Reshaping a nanobody against an Aequorivita PAS domain-containing protein

The nanobody covers a mostly helical surface of its target, a PAS domain-containing protein from Aequorivita. The site mixes nonpolar side chains with glutamates and includes a short loop bearing a phenylalanine and a histidine. Every structure and binding effect described here is computed, not measured.

Target sequence, possibly one domain of the protein: MEQENDFIKREIQKLTMILMKLFDKTSSADVNSFEAVVFETNEKLEEFFGFTLNEIATTENSKLMEKAESFHEVHLEKLIEVVYQIIQKSEEVKMDFDFETKELSKKLLLMIDFANDKSKSFSVERMNMKSQLIKNSNK

Starting nanobody: QLQLVESGGGLVQAGGSLRLSCTASGSALFMGWFRQGPGKEREFVAYIYVFSGNAYYADSVKGRFTISRDNAKNTLYLQMNSLKSEDTAVYYCAAFGMRSPDDYLVWGKGTRVTVSS

Modelled complex:
């Protein structure tokens, strides 16, 4: 039998690795592969967090944040990065999906603000993502 | 700090059923049950992804045990059916994958299940 600590650490790390792979796939996607990456992203988000990209975009703020507040810091940070990369890639390849990128961006800003408020260390990456999301919303 | 309180343990005859409960003071991404039988190491029983409801089971309990969660009560359940003497153990609730600098894992104090033949 596996030791309980090793089992638990492996399950936490598995989710972290899956999110990192989704980010990498999104980053390297082109117009021919991006739809499949979005589909896989929705499957994994639903499996682990119980929501899709459209559900993130459309869930009431307080309900969304209640769920996000329970996430491990690393998982929340990787989730933010994946969703950010989906938004940026959608604009880069000019593809539309069942989620509104403007609404998804608003929800992502809430999650970034929460992560910043609870973290005692600065993240240049979160600050850059926030600045870019705000800049895009003003267009 | 997240706290877990188990209940529902007791004495039951083989073939019987019992439902364990674990009430949490907060939320985690994963919750589950582990058990420690007499003279044995603590072993995995079942866990659930709290928000999706997807559940995973040890082979020894598949088809007999069901893990579930009541979101309104913030309570995790383990429905144990067709109990066997080898299910005799202290059952521990666990929560993991939650937000905290020190928390990969929180344990309850355990609840004892004794299955008599």
């Amino acid at each position: 039998m596996e030791q309980e600590n090793d089992f638990i650490k492996r399950e936490i790390q598995k989710l972290t690795m899956i999110l990192m792979k989704l980010f990498d796939k999104t980053s390297s996607a082109d117009v021919n592969s991006f739809e499949a990456v979005v589909f896989e992203t929705n499957e994994k988000l639903e499996e682990f967090f119980g929501f899709t990209l459209n559900e993130i975009a459309t869930t009431e703020n307080s309900k969304l944040m209640e769920k996000a507040e329970s996430f491990h810091e690393v998982h929340l940070e990787k989730l933010i990065e994946v969703v950010y990369q989906i938004i940026q890639k959608s604009e880069e390849v000019k593809m539309d999906f069942d989620f509104e990128t403007k609404e998804l961006s608003k929800k992502l800003l809430l999650m970034i603000d929460f992560a910043n408020d609870k973290s005692k260390s600065f993240s240049v990456e979160r600050m850059n993502m926030k600045s870019q999301l705000i800049k895009n919303s003003n267009k | 700090q997240l706290q877990l309180v188990e209940s529902g343990g007791g004495l039951v005859q083989a073939g019987g059923s019992l439902r364990l409960s674990c009430t949490a003071s907060g939320s985690a991404l994963f919750m589950g049950w582990f058990r420690q039988g007499p003279g044995k190491e603590r072993e995995f029983v079942a866990y659930i992804y709290v928000f999706s409801g997807n559940a995973y089971y040890a082979d020894s309990v598949k088809g007999r045990f069901t893990i579930s969660r009541d979101n309104a009560k913030n309570t995790l359940y383990l429905q144990m059916n067709s109990l066997k003497s080898e299910d005799t153990a202290v059952y521990y609730c666990a929560a993991f994958g939650m937000r905290s600098p020190d928390d990969y894992l929180v344990w309850g104090k355990g609840t004892r299940v004794t299955v008599s033949s």

Numbering runs sequentially along each chain and follows no antibody scheme. Initially, binder F34, F44, F96 and L105 lie against the target's first helix, around F7, I8 and I12, while binder L29, F51 and Y104 meet the target loop at F71 and H72. Each step mutates the incumbent, the best nanobody so far, and is compared with it.

Q: What does D103→F do in CDR3?

A: It is predicted to destabilize the complex and is dropped. The aspartate only grazes target H72, and the mutant cannot be placed reliably, so contacts do not explain the loss.

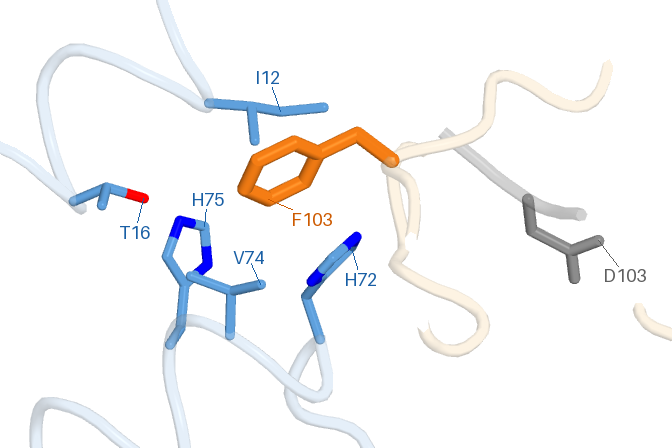
D103→F, overlaid on the earlier pose, with the old side chain gray, the new one orange, and target I12, H72, V74 and H75 blue. Throughout, dashed lines are the polar contacts of just the one model drawn; some don't hold up in repeat predictions, and the text doesn't count them.

Q: How does A55→P fare?

A: It too destabilizes the modelled complex and is discarded. The alanine has no lasting target contact, and the mutant's pose is uncertain. Proline may distort the backbone around CDR2.

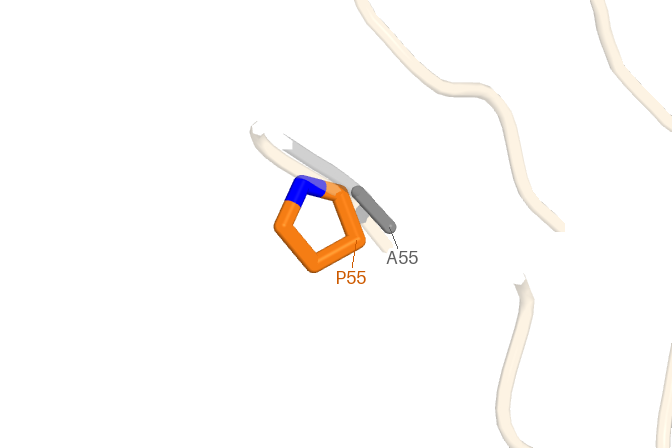
A55→P, with no target residue near enough to draw.

Q: What follows from Y47→W + F51→L + R99→G?

A: Predicted stability falls, and the incumbent stays. Binder Y47 hydrogen-bonds to target E11, F51 rests against target F49, K67, S70 and F71, and R99 merely skims the surface. The mutant has no dependable pose, and no single mutation can be blamed.

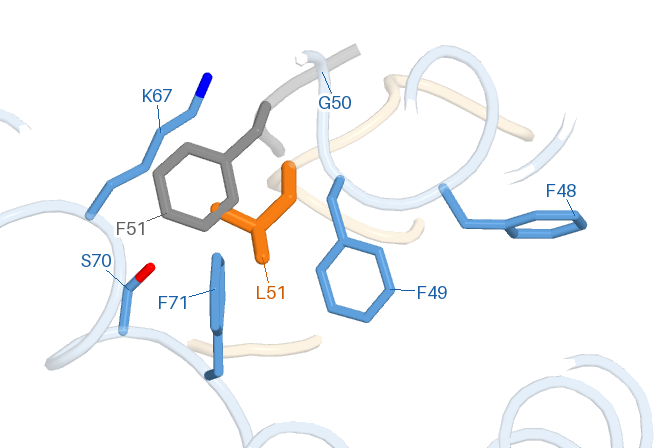
F51→L beside target F49, K67, S70 and F71.

Q: What about M98→P + D103→F + Y104→E?

A: This set is predicted to stabilize the complex and becomes the incumbent. Binder P98 settles against target E69 and S70, where methionine made only glancing contacts nearby. Position 104 gives up target H72, but F103 now meets target I12, H72 and V74. Since D103→F alone loses, its companions may help CDR3 present the ring to this largely nonpolar patch.

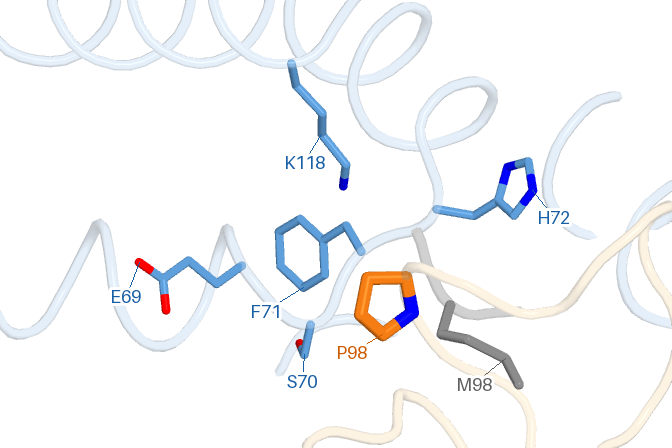
M98→P beside target E69, S70, F71 and H72.

Q: What happens with F51→M in CDR2?

A: The complex is predicted to be less stable, so phenylalanine stays. Its ring lies against target K67, S70 and F71, whereas the mutant has no trustworthy placement. A flexible methionine may be a poor substitute for that flat surface.

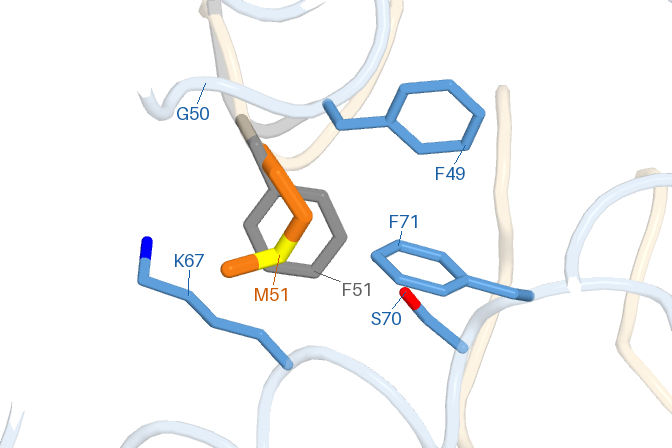
F51→M near target K67, S70 and F71.

Q: How does Y47→A + F51→V + S52→G compare?

A: It is predicted to destabilize the complex greatly and is rejected. No reliable pose emerges, but the smaller residues remove both the tyrosine that bonds to target E11 and the ring against target F71. The serine that bonds to the backbone of target E47 goes too.

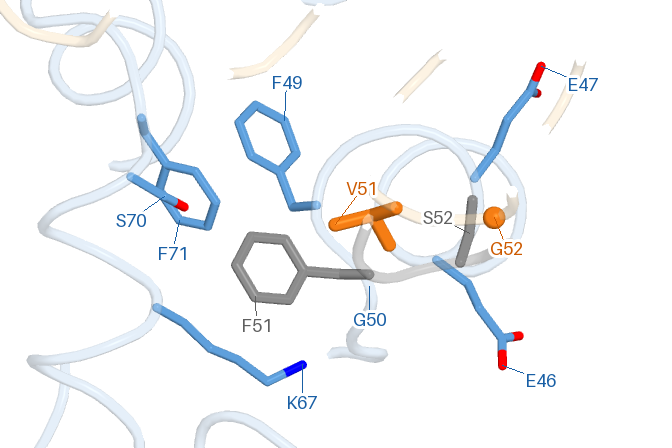
F51→V + S52→G near target E47, K67 and F71.

Q: What comes of L29→Y + F51→Y + S52→G?

A: A large predicted stabilization makes this the incumbent. In CDR1, L29 touches only target F71, while Y29 spreads across target F49, S70, F71, H72 and H75. Binder Y51 keeps a ring against target K67 and F71. G52 loses serine's bond to the backbone of target E47, and binder N54 trades its own bond to that backbone for one to the side chain. The broader reach of Y29 is a plausible cause, though it is not isolated.

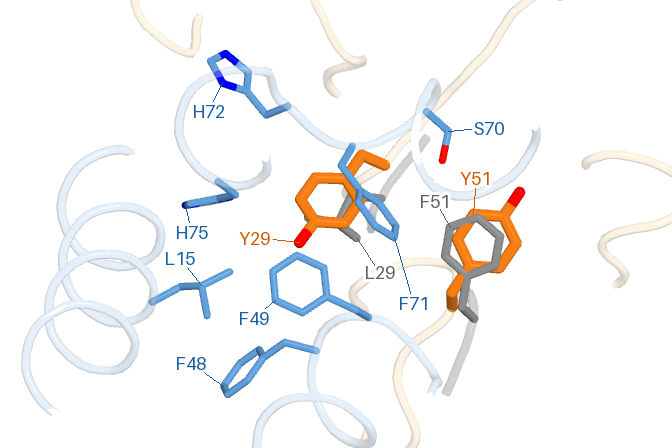
L29→Y + F51→Y among target F49, S70, F71, H72 and H75.

Q: What is the effect of E104→H?

A: It is predicted to destabilize the complex, so glutamate remains. Both side chains only brush target N5, leaving the result unexplained.

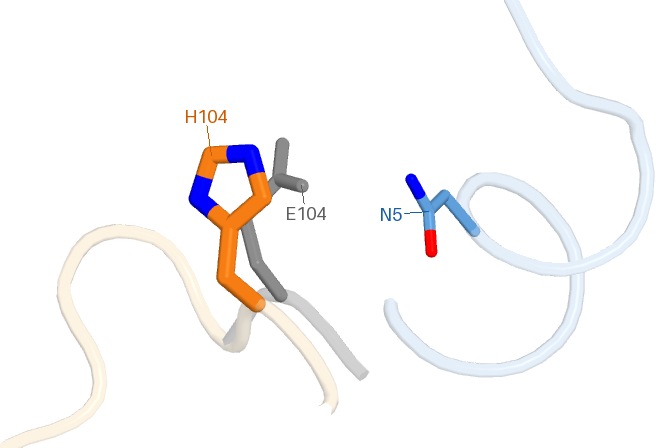
E104→H near target N5.

Q: And G53→R in CDR2?

A: It is predicted to stabilize the complex and is carried forward. Arginine preserves glycine's backbone hydrogen bond with target E47, lies against that residue and adds a salt bridge to target E46. A positive charge likely suits this acidic patch, even though binder Y29 loses touch with target H72.

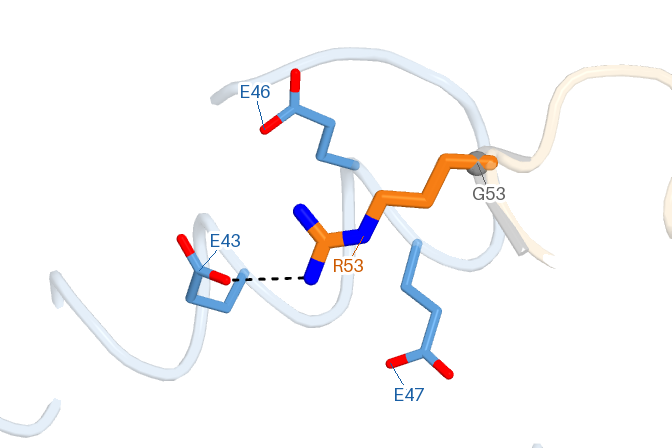
G53→R beside target E43, E46 and E47.

Q: Where does Y47→K + Y56→L + D102→P lead?

A: Computed stability drops sharply, and the incumbent holds. Binder Y47 and Y56 hydrogen-bond to target E11 and E47 respectively, and D102 forms a salt bridge with target K9. The mutant's pose is unresolved, but disturbing these polar links together is probably costly.

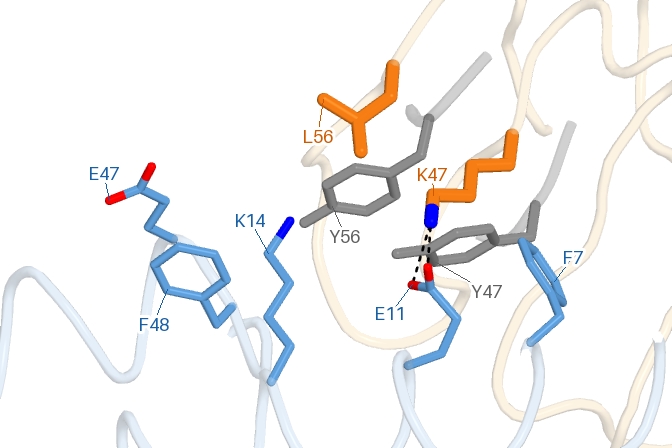
Y47→K + Y56→L near target F7, E11, E47 and F48.

Q: What does Y29→H + Y49→M + R53→H do?

A: It strongly destabilizes the predicted complex and is dropped. Binder H29 bonds to the backbone of target S70 but lacks tyrosine's contacts with target F49, F71 and H75. M49 keeps target F48 but not L15, and H53 has no steady contact, forfeiting the salt bridge. Any of these losses may contribute.

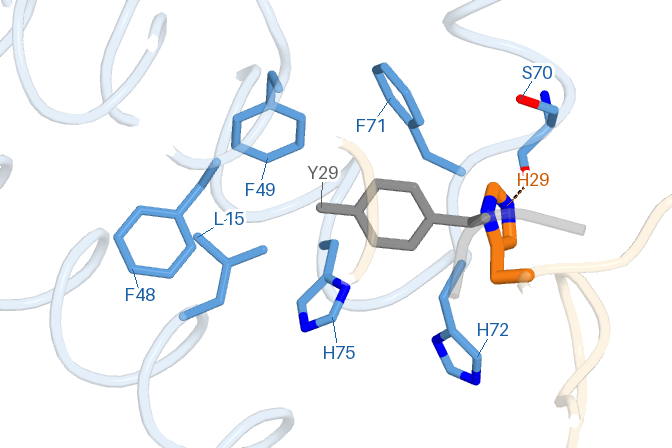
Y29→H among target F49, S70, F71 and H75.

Q: How does A28→K + S100→K + L105→Y turn out?

A: It is predicted to destabilize the complex severely and is set aside. Binder A28 has no persistent contact, S100 makes a backbone hydrogen bond with target H72, and L105 leans on target I8. Tyrosine might crowd that helix, but without a credible pose this is conjecture.

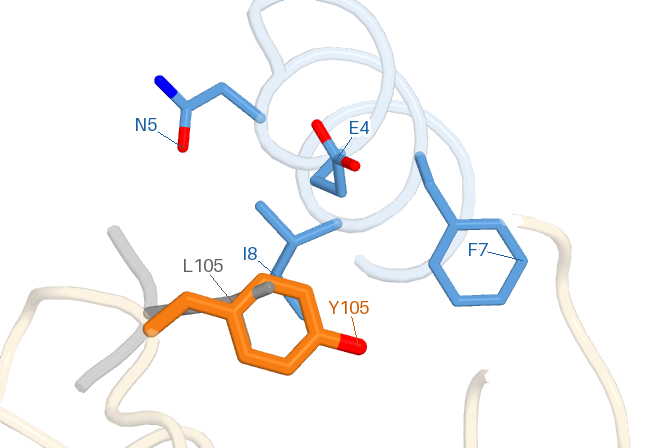
L105→Y beside target E4, N5, F7 and I8.

Q: What about Y49→F + R99→E + S100→Y?

A: A large destabilization is predicted, leaving the incumbent in place. Binder F49 still reaches target L15 and F48, and adds I12. CDR3, however, loses the contact of R99 with target E73, hydrogen bonds to target H72 and E73, and the salt bridge to target K9. Repulsion between binder E99 and target E73 could be unsettling the loop.

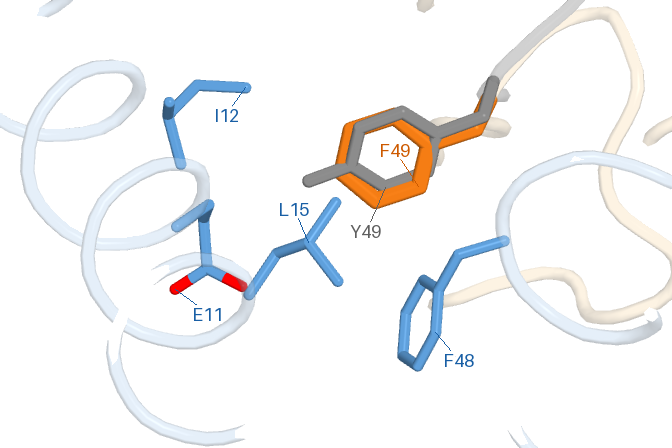
Y49→F near target E11, I12, L15 and F48.

Q: What results from Y47→S + R53→H + P98→S?

A: The modelled complex is much less stable, and none of these is kept. Binder S98 preserves proline's contacts, but S47 no longer reaches target E11, and H53 replaces the salt bridge to target E46 with a hydrogen bond to its backbone. The changes at these glutamates are the likelier causes.

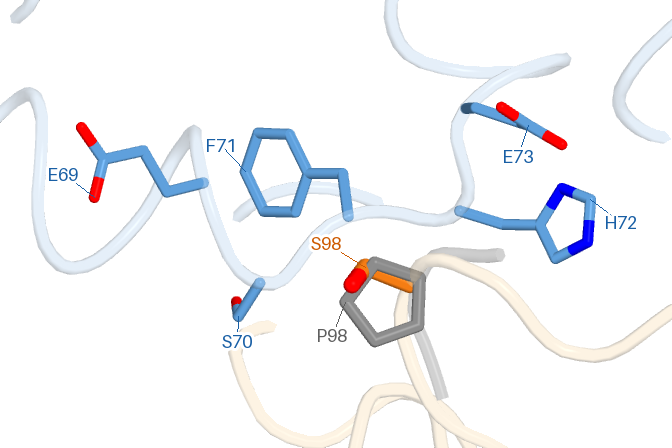
P98→S beside target E69, S70 and E73.

Q: How does F96→I fare in CDR3?

A: It is predicted to stabilize the complex and joins the incumbent. Isoleucine retains target I12 but releases H72. Binder Y29 now touches that histidine and hydrogen-bonds to target H75, while binder Y51 gains a backbone bond with target G50. The smaller side chain may let neighbouring loops settle closer.

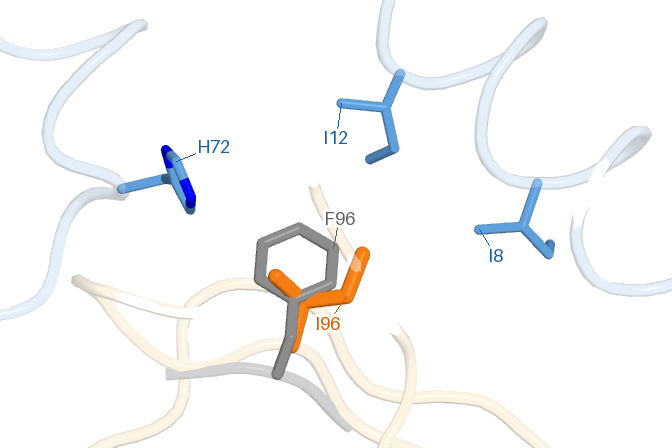
F96→I near target I8, I12 and H72.

Q: What happens with F103→H?

A: It is predicted to destabilize the complex greatly, so phenylalanine stays. Histidine keeps target I12 and H72, even hydrogen-bonding to the latter, but loses target V74 and H75. The patch apparently prefers broad nonpolar contact to an extra polar bond.

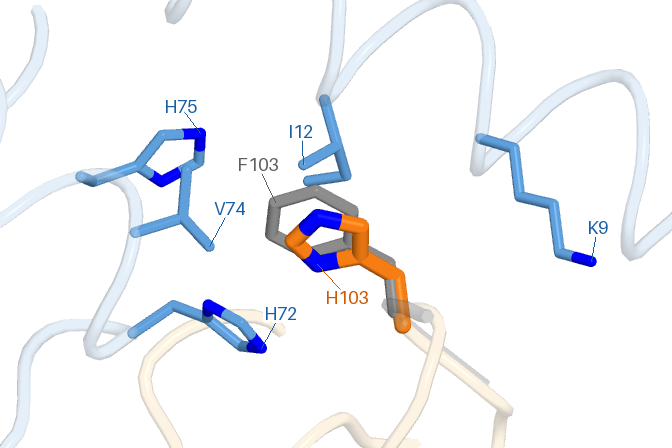
F103→H among target I12, H72, V74 and H75.

Q: What does Y49→F do alone?

A: Predicted stability is essentially unchanged, and the incumbent keeps tyrosine. Either ring lies against target I12, L15 and F48, so the hydroxyl seems dispensable. This suggests that the earlier loss with this mutation came from R99→E, S100→Y or both.

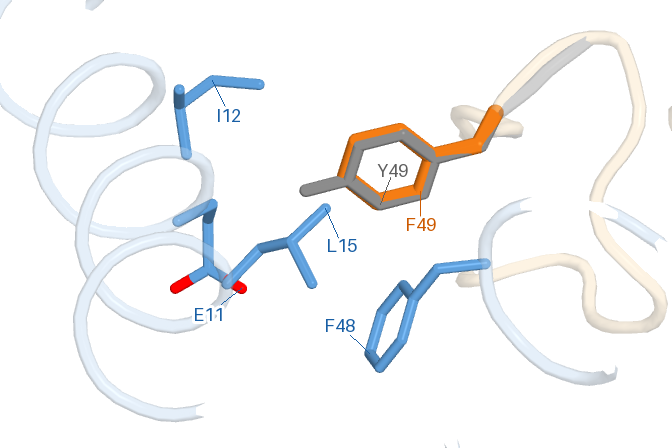
Y49→F beside target E11, I12, L15 and F48.

The best design carries L29→Y + F51→Y + S52→G + G53→R + F96→I + M98→P + D103→F + Y104→E. Its interface is modelled with confidence, and its complex is predicted to be far more stable than the starting one.

Final nanobody: QLQLVESGGGLVQAGGSLRLSCTASGSAYFMGWFRQGPGKEREFVAYIYVYGRNAYYADSVKGRFTISRDNAKNTLYLQMNSLKSEDTAVYYCAAIGPRSPDFELVWGKGTRVTVSS

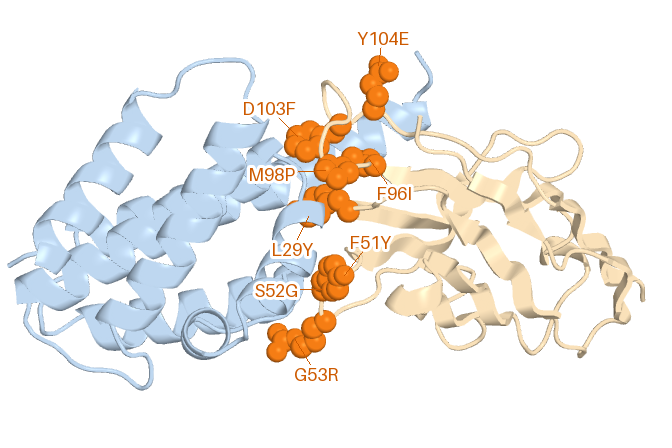
The final complex, with the target pale blue, the binder pale orange and the side chains that differ from the start as orange spheres.

Against this target, the predictions favor aromatic contacts supported by specific polar links. The binder's rings are tyrosine at 29, spanning target F49, F71 and H75; phenylalanine at 103, over target I12 and V74, with the accompanying CDR3 changes; an aromatic at 51, against target K67 and F71; and tyrosine or phenylalanine at 49. Bigger is not always better, since position 96 does better with isoleucine than with phenylalanine.

The favored polar links join binder R53 to target E46, binder Y47 to target E11, binder N54 and Y56 to target E47, and binder D102 to target K9, though only the arginine is tested alone. The predictions argue against histidine at 103 or 104, methionine at 51, proline at 55, and combinations that strip the target's glutamates of their partners or loosen the hold of CDR3 on target H72 and E73.